Editing a nanobody against periplasmic divalent cation tolerance protein

The target was periplasmic divalent cation tolerance protein.

Target sequence: MQDCCLILTTTNDLQIAEKIASVLLELNLTACIQIDDVKSYFRWNGRVTLETEYRLVIKTKSSNYNEIENKLLEIHNYELPQIIKINIDYGFQKYLEWINQNNK

Starting nanobody, numbered sequentially rather than by an antibody scheme: QVQLVESGGGLVQAGGSLRLSCAASGFIDSISAMAWFRRAPGKEREFVAAILKSRDRTFYTDSVKGRFTISRDHAKNTVSLQMNSLRPEDTAVYYCAATTSPRSPGPEERYQYWGQGTRVTVSA

Co-folded model of the target and the binder:
């Protein structure tokens, strides 16, 4: 019941972000996806680079991780996309139950 | 370093086809993506198509979807652009480009290696 997680991924292309959200919801692999704008600072080509990206926060059961990772790899535009799972240790129980009941 | 050499440009009538090739040499192991860009007369260089190294995932600008196909020959370290149903607005110098960025495809500034370009002219 409480084996829920957040899956994080980022992309620089809004159409890709929206495609990920629509596909995962259509396949019933997630209860909710939030998209926000982030600034990413990283080192590349010998210098600190700033890029604006869209971050997806995918709320789902932990058992869906592998299927979601596979779909992300099919859709994502990056050669090496960020795909990170964060386990939810504790939360508002009714909300966590809602997550569990609204995906496969 | 990486060297890119384009070939296959030329003059073609509207509705015709051309196949561009880009041969890559040098230290190519770090290349994460290869792409085609083009510059039409009086315009800025624009993205056309890209292909990722590890996943053969391809990307196209909207105006060429369904008409152009990017592909990679891993044995020869070449990337090709098959251009079908060509239109006069496809007239441009086409450039092959490569990047080591794991966040590819990206903006033009992310591409570190460039060929000299090959001219494509599409007559009405």
């Amino acid at each position: 019941m409480q084996d829920c997680c957040l899956i994080l991924t980022t992309t620089n292309d809004l159409q890709i972000a929206e495609k990920i959200a629509s596909v995962l919801l259509e396949l019933n692999l997630t209860a909710c996806i939030q998209i926000d704008d982030v600034k990413s600072y990283f080192r590349w080509n010998g210098r600190v680079t700033l890029e604006t990206e869209y971050r997806l926060v995918i709320k789902t059961k932990s058992s869906n991780y592998n299927e979601i990772e596979n779909k992300l790899l099919e859709i994502h535009n990056y050669e090496l996309p960020q795909i990170i799972k964060i386990n939810i240790d504790y939360g508002f129980q009714k909300y966590l139950e809602w997550i569990n009941q609204n995906n496969k | 370093q990486v060297q890119l050499v384009e070939s296959g440009g030329g003059l073609v009538q509207a509705g015709g086809s051309l196949r561009l090739s880009c041969a890559a040499s040098g230290f190519i192991d770090s290349i994460s993506a290869m792409a085609w860009f083009r510059r039409a007369p009086g315009k800025e260089r624009e993205f056309v198509a890209a292909i990722l190294k590890s996943r053969d995932r391809t990307f196209y600008t909207d105006s060429v979807k369904g008409r152009f196909t990017i592909s990679r020959d891993h044995a020869k370290n070449t990337v090709s652009l098959q251009m079908n149903s060509l239109r006069p607005e496809d007239t441009a110098v086409y450039y092959c480009a490569a990047t080591t960025s794991p966040r590819s495809p990206g903006p033009e500034e992310r591409y570190q290696y460039w060929g000299q370009g090959t001219r494509v002219t599409v007559s009405a």

Every structure and effect reported here was computed, not measured.

The first design made the edits P102F and R103P in the binder's CDR3. P102 had formed backbone hydrogen bonds with target E79 and L80 and rested on L80, while R103 had lain against target F42 and Y78 and made a salt bridge to E53. Under these edits, the predicted interface became weaker, so the starting nanobody remained the running best. The variant could not be placed reliably. Moving a proline along the loop may have disturbed the backbone pairing.

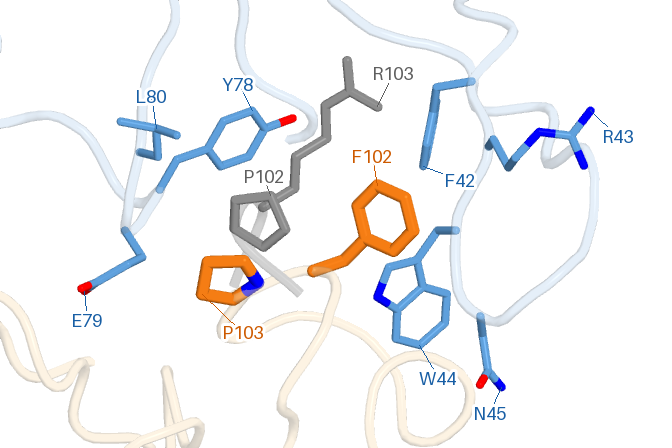
P102F and R103P laid onto the earlier pose near target F42, Y78, E79 and L80, with old side chains gray, new ones orange and target residues blue. The close-ups each come from a single predicted structure, whose polar contacts are dashed; the text counts only contacts that most of the models share.

The next design combined S54R in CDR2 with R103Y and R110K in CDR3. S54 had hydrogen-bonded to target E79, R103 had paired with target E53, and R110 had touched target W44 and paired with E51. Predicted binding was enhanced, and this mutant became the running best. R54 hydrogen-bonded to the target backbone at L73, Y78 and E79, taking over L73 from binder R55, and binder K53 gained a backbone bond to E79. Y103 lay against target F42, E51, E53 and Y78, while K110 kept its predecessor's contacts. Arginine suits exposed backbone carbonyls, which may explain the gain, although no edit was tested alone.

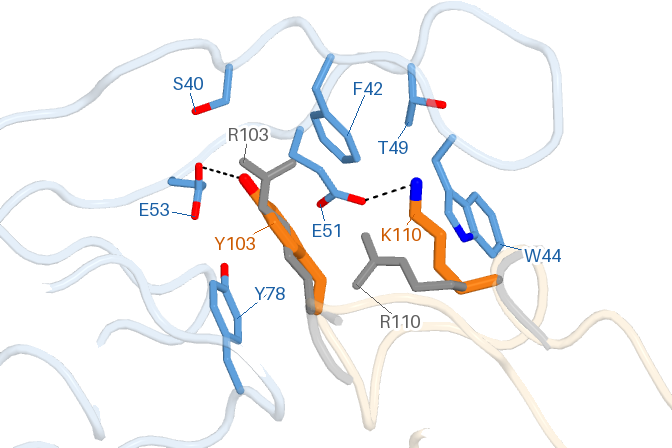
R103Y and R110K beside target F42, W44, E51, E53 and Y78.

Y103V, S104R and Q112M followed, all in CDR3. Y103 had covered the target patch around F42, S104 had only grazed target N77 to E79, and Q112 had touched target W44 and hydrogen-bonded to N45. This variant was predicted to bind less tightly than the running best. No dependable pose emerged, so contacts could not explain the loss.

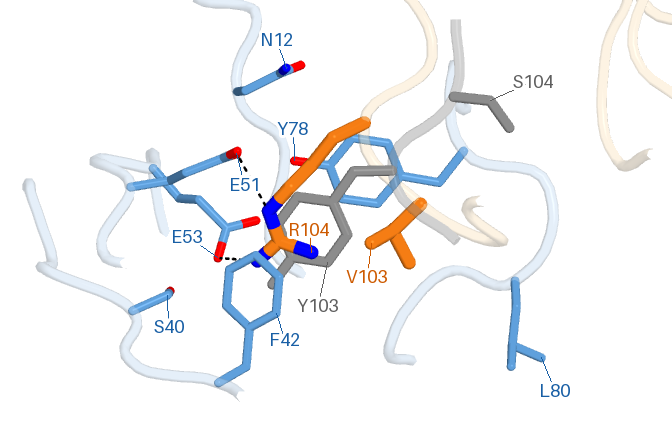
Y103V and S104R near target F42, E51, E53 and Y78.

Another design made an edit in each CDR: S32G, L52I and Y103T. S32 had rested on target E79, L52 had brushed target N77 to E79, and Y103 had contacted target F42 and its neighbors. With these edits, the modelled interface weakened, and they were dropped. The new pose was uncertain. Removing the side chain beside target E79 may have contributed, but so may either other edit.

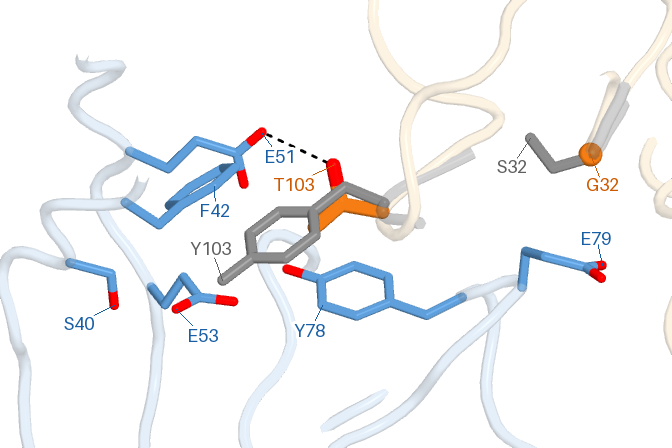
Y103T and S32G with target F42, E53, Y78 and E79.

K53N, R54Y and R55E rewrote a stretch of CDR2. The backbone of K53 had bonded to target E79, R54 had bonded to the target backbone at L73, Y78 and E79, and R55 had lain loosely by target N70, L73 and E74. The mutant's predicted binding was greatly diminished, and it had no reliable pose. Removing positive charges and adding a negative one plausibly suited this region of carbonyls and glutamates poorly.

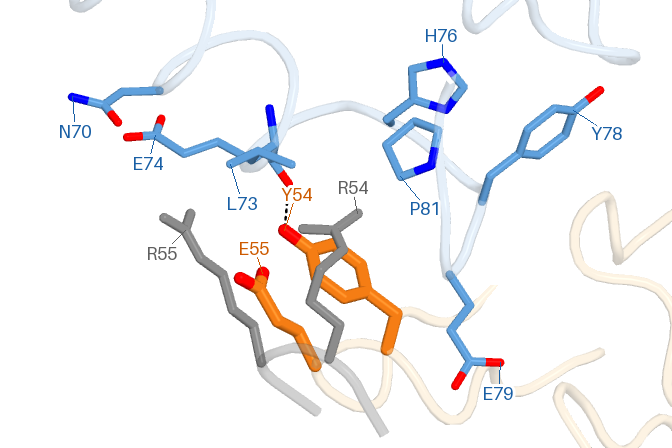
R54Y and R55E near target L73, E74, H76, Y78 and E79.

The next design paired S101F with Y103G in CDR3. S101 had touched target W44, and Y103 had lain against target F42, E51 and Y78 and hydrogen-bonded to E53. This variant was predicted to bind far more tightly than the running best and replaced it. F101 spread across target F42, W44 and E51, while G103 made little contact. Binder L52 and S104 settled onto target E79 and Y78, respectively, and binder R57 gained a bond to the backbone of target H76. An aromatic ring probably reached the target's aromatic patch better from position 101, and glycine may have let the loop adjust, but their contributions were not separated.

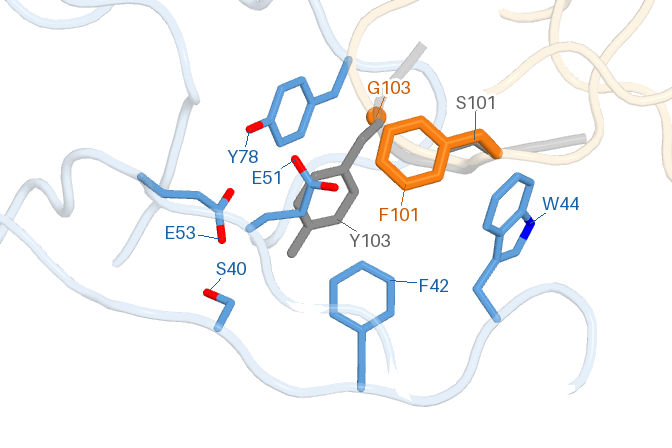
Y103G and S101F beside target F42, W44, E51 and Y78.

L52F and R54A came next, in CDR2. L52 had rested on target E79, and R54 had by now bonded to the target backbone at L73, H76, Y78 and E79. Under these edits, the predicted interface became much weaker. F52 lay along target N77 to E79, but A54 scarcely reached the target, and binder K53 lost its bond. Binder R55 took over much of the backbone bonding, which suggested that a neighboring arginine was an incomplete substitute, although the bulkier F52 may also have cost something.

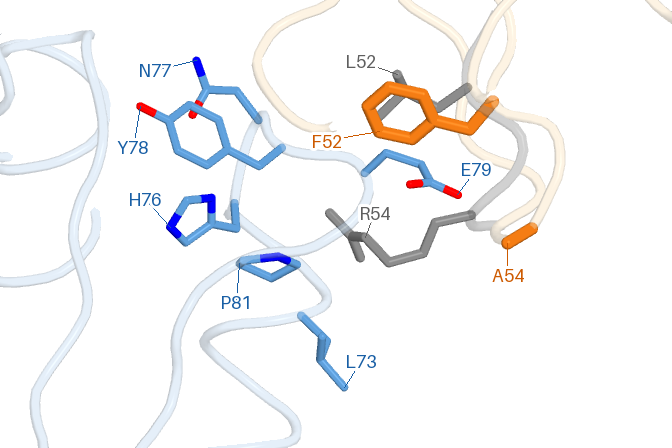
R54A and L52F with target L73, H76, N77, Y78 and E79.

G103E and S104D placed acidic side chains in CDR3. G103 had skimmed target N77 to E79, and S104 had leaned on target Y78. Computed binding was sharply diminished in this mutant. No trustworthy pose was found, though repulsion from nearby target E51 and E79 was a reasonable explanation.

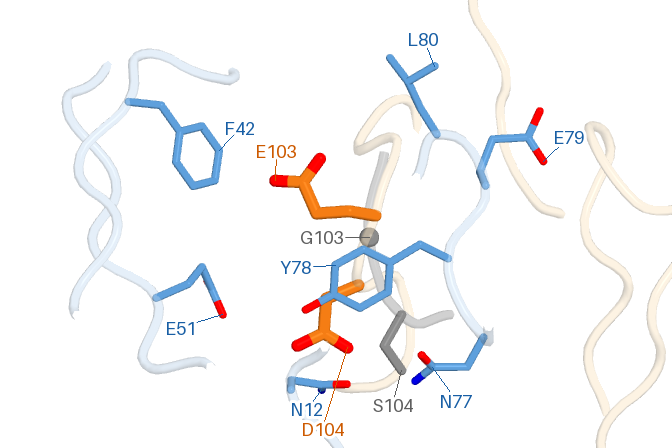
S104D and G103E laid onto the earlier pose near target E51, N77, Y78 and E79.

The following design carried T100D, F101L and G103K in CDR3. T100 had hydrogen-bonded to target W44, F101 had covered target F42, W44 and E51, and G103 had hardly made contact. The variant was expected to bind far less tightly than the running best. D100 kept the hydrogen bond, and K103 formed salt bridges to target E51 and E53. However, L101 reached only F42 and W44, and binder K110 came away from W44. The new salt bridges apparently did not compensate for poorer packing, perhaps caused by the loss of the flat ring.

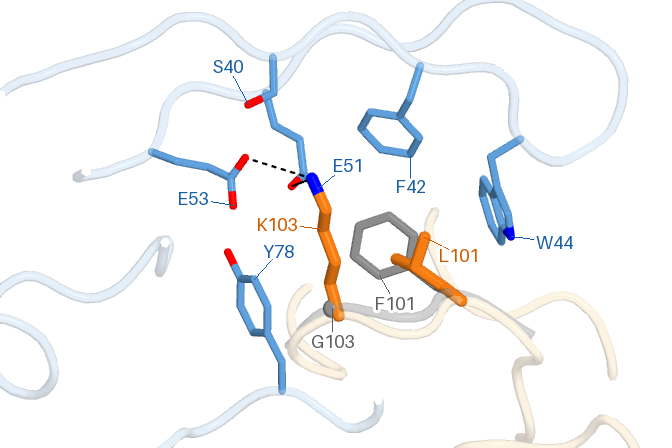
G103K and F101L beside target F42, W44, E51 and E53.

R54S in CDR2 was then combined with P102R and Q112D in CDR3. R54 had held the target backbone between L73 and E79, P102 had paired with the backbone of target E79 and L80, and Q112 had contacted target W44 and N45. These edits made the modelled interface much weaker. S54 bonded only to E79, and D112 had no lasting contact. R102 gained salt bridges to target E51 and E53 but gave up L80. Losses at several sites probably outweighed the added charge pairing.

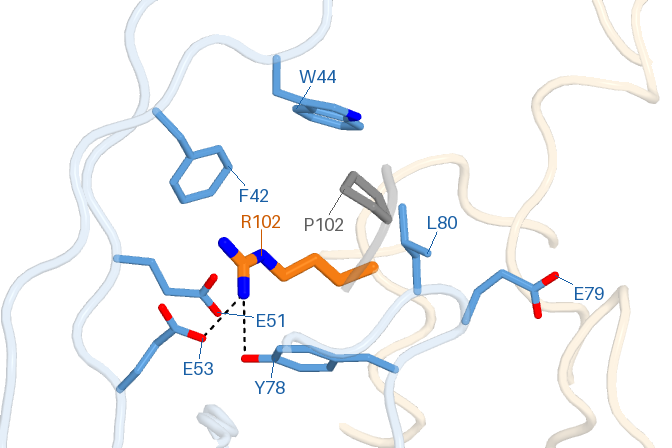
P102R among target F42, E51, E53, Y78, E79 and L80.

The next design made S32A in CDR1 and G106R in CDR3. S32 had rested against target E79, while G106 had no persistent target contact. The mutant showed enhanced predicted binding, and both edits were carried forward in the running best. A32 still touched E79, and R106 found no steady partner, so the contacts did not explain the improvement.

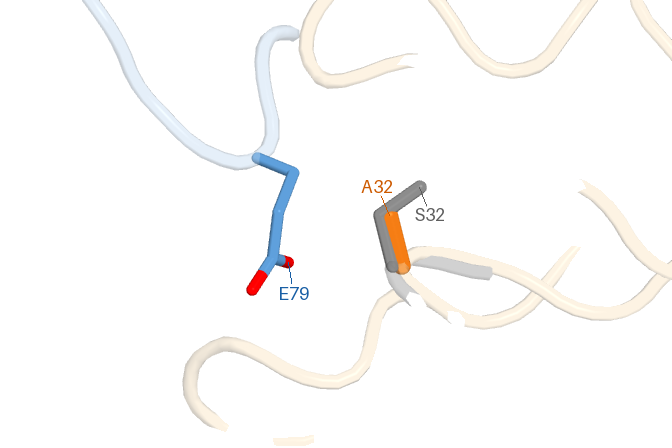
S32A beside target E79.

R54Q and R57A changed two arginines in CDR2. R54 had bonded to the target backbone at L73, H76, Y78 and E79, and R57 had done so at E74, I75 and H76. This variant was predicted to bind less tightly than the running best. Q54 kept only its contacts with E79, and A57 had no stable contact, although binder R55 again stepped in. The end of a helix exposes carbonyl oxygens, and the long, positive arginines probably served those of the target better than either replacement.

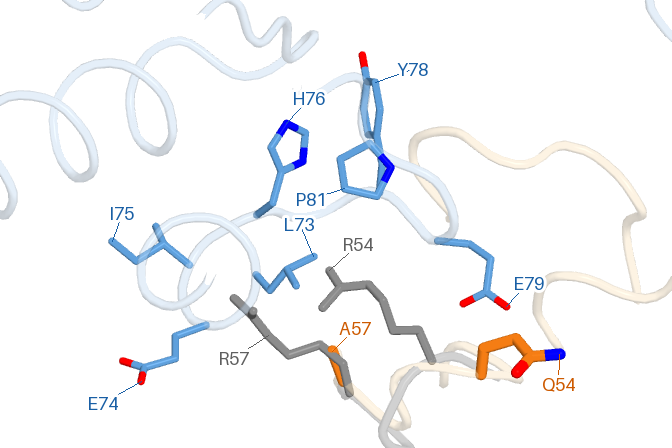
R54Q and R57A near target L73, E74, I75, H76 and E79.

A32S in CDR1 was tried with F101H in CDR3. A32 had touched target E79, and F101 had lain across target F42, W44 and E51. Under this pair, the computed interface became weaker. S32 kept its contact, and H101 touched F42 and W44 and hydrogen-bonded to E51, while binder K110 lost its packing against W44. The more polar ring may have suited the aromatic patch less well, but the return to serine could also have mattered.

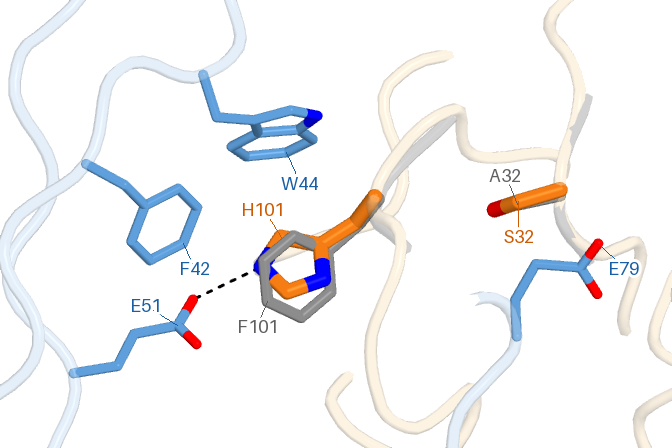
F101H and A32S with target F42, W44, E51 and E79.

Another design joined R57L in CDR2 to T100H in CDR3. R57 had bonded to the target backbone from E74 to H76, and T100 to target W44. Predicted binding was diminished. Both new side chains merely brushed the target, and binder F101 lost contact with target E51. The missing hydrogen bonds were a likely cause, since a leucine side chain cannot donate any and histidine did not reproduce the one made by threonine.

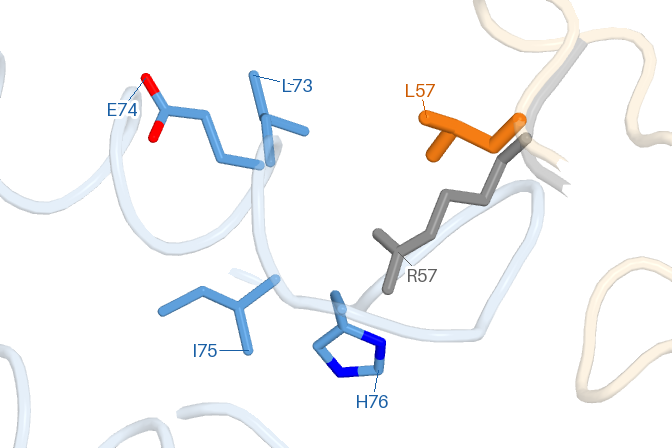
R57L beside target L73, E74, I75 and H76.

T100D and G103R were made together in CDR3. T100 had hydrogen-bonded to target W44, and G103 had only grazed target N77 to E79. The variant was predicted to bind about as tightly as the running best, which was retained. D100 kept the bond, and R103 lay against target F42 and Y78 and paired with E53. Those gains may have been offset as binder R57 lost its bond to target E74 and binder P102 its packing on target L80. The result also hinted that F101L had been the costly edit in the earlier design with D100 and K103.

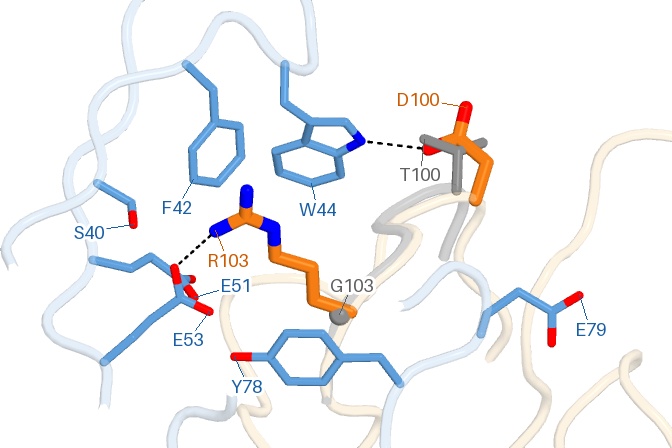
G103R and T100D near target F42, W44, E53 and Y78.

L52K and F59Q put polar side chains into CDR2. L52 had rested on target E79, and F59 on target N77. With these edits, the predicted interface became much weaker. K52 hydrogen-bonded to the target backbone from H76 to Y78, and Q59 to that of N77, while binder R57 lost its bond to H76. Polar groups must shed water to enter an interface, and the new bonds may not have repaid that cost.

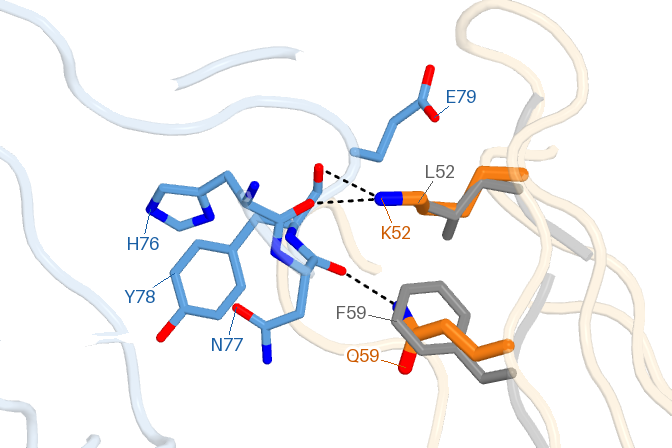
L52K and F59Q beside target H76, N77, Y78 and E79.

The best design overall carried S32A, S54R, S101F, R103G, G106R and R110K. It had a confidently modelled interface and was predicted to bind far better than the starting nanobody.

Final sequence: QVQLVESGGGLVQAGGSLRLSCAASGFIDSIAAMAWFRRAPGKEREFVAAILKRRDRTFYTDSVKGRFTISRDHAKNTVSLQMNSLRPEDTAVYYCAATTFPGSPRPEEKYQYWGQGTRVTVSA

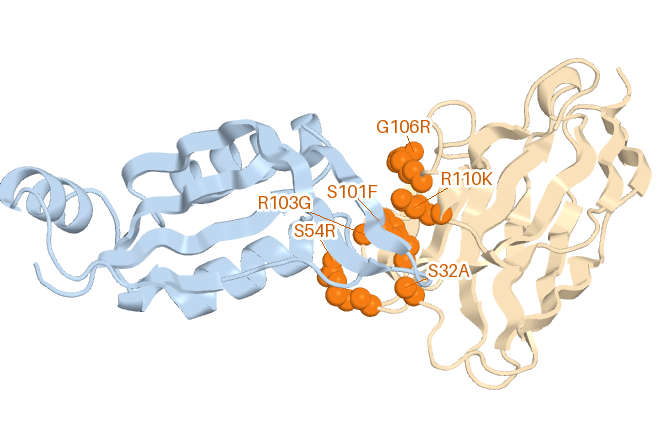
The final complex, with the target pale blue, the binder pale orange and side chains that differ from the start as orange spheres.

The predictions favored a binder that engaged two regions of the target. Along the helix end and loop from target L73 to L80, they favored binder arginines at 54 and 57 to bond with the backbone, hydrophobic L52 and F59 for packing, and P102 for backbone pairing, with small residues at 32 and 104. Around target F42 and W44, they favored phenylalanine at binder 101, supported by a hydrogen-bonding residue at 100, a positive residue at 110 facing target E51, and Q112 beside target N45. Alongside F101, position 103 appeared to accept glycine or arginine. Because the edits came in groups, these preferences remained inferences.

The predictions argued against removing the arginines at 54 and 57, making 52 and 59 polar together, placing acids at 103 and 104, or replacing F101 or P102, even when doing so added salt bridges or hydrogen bonds.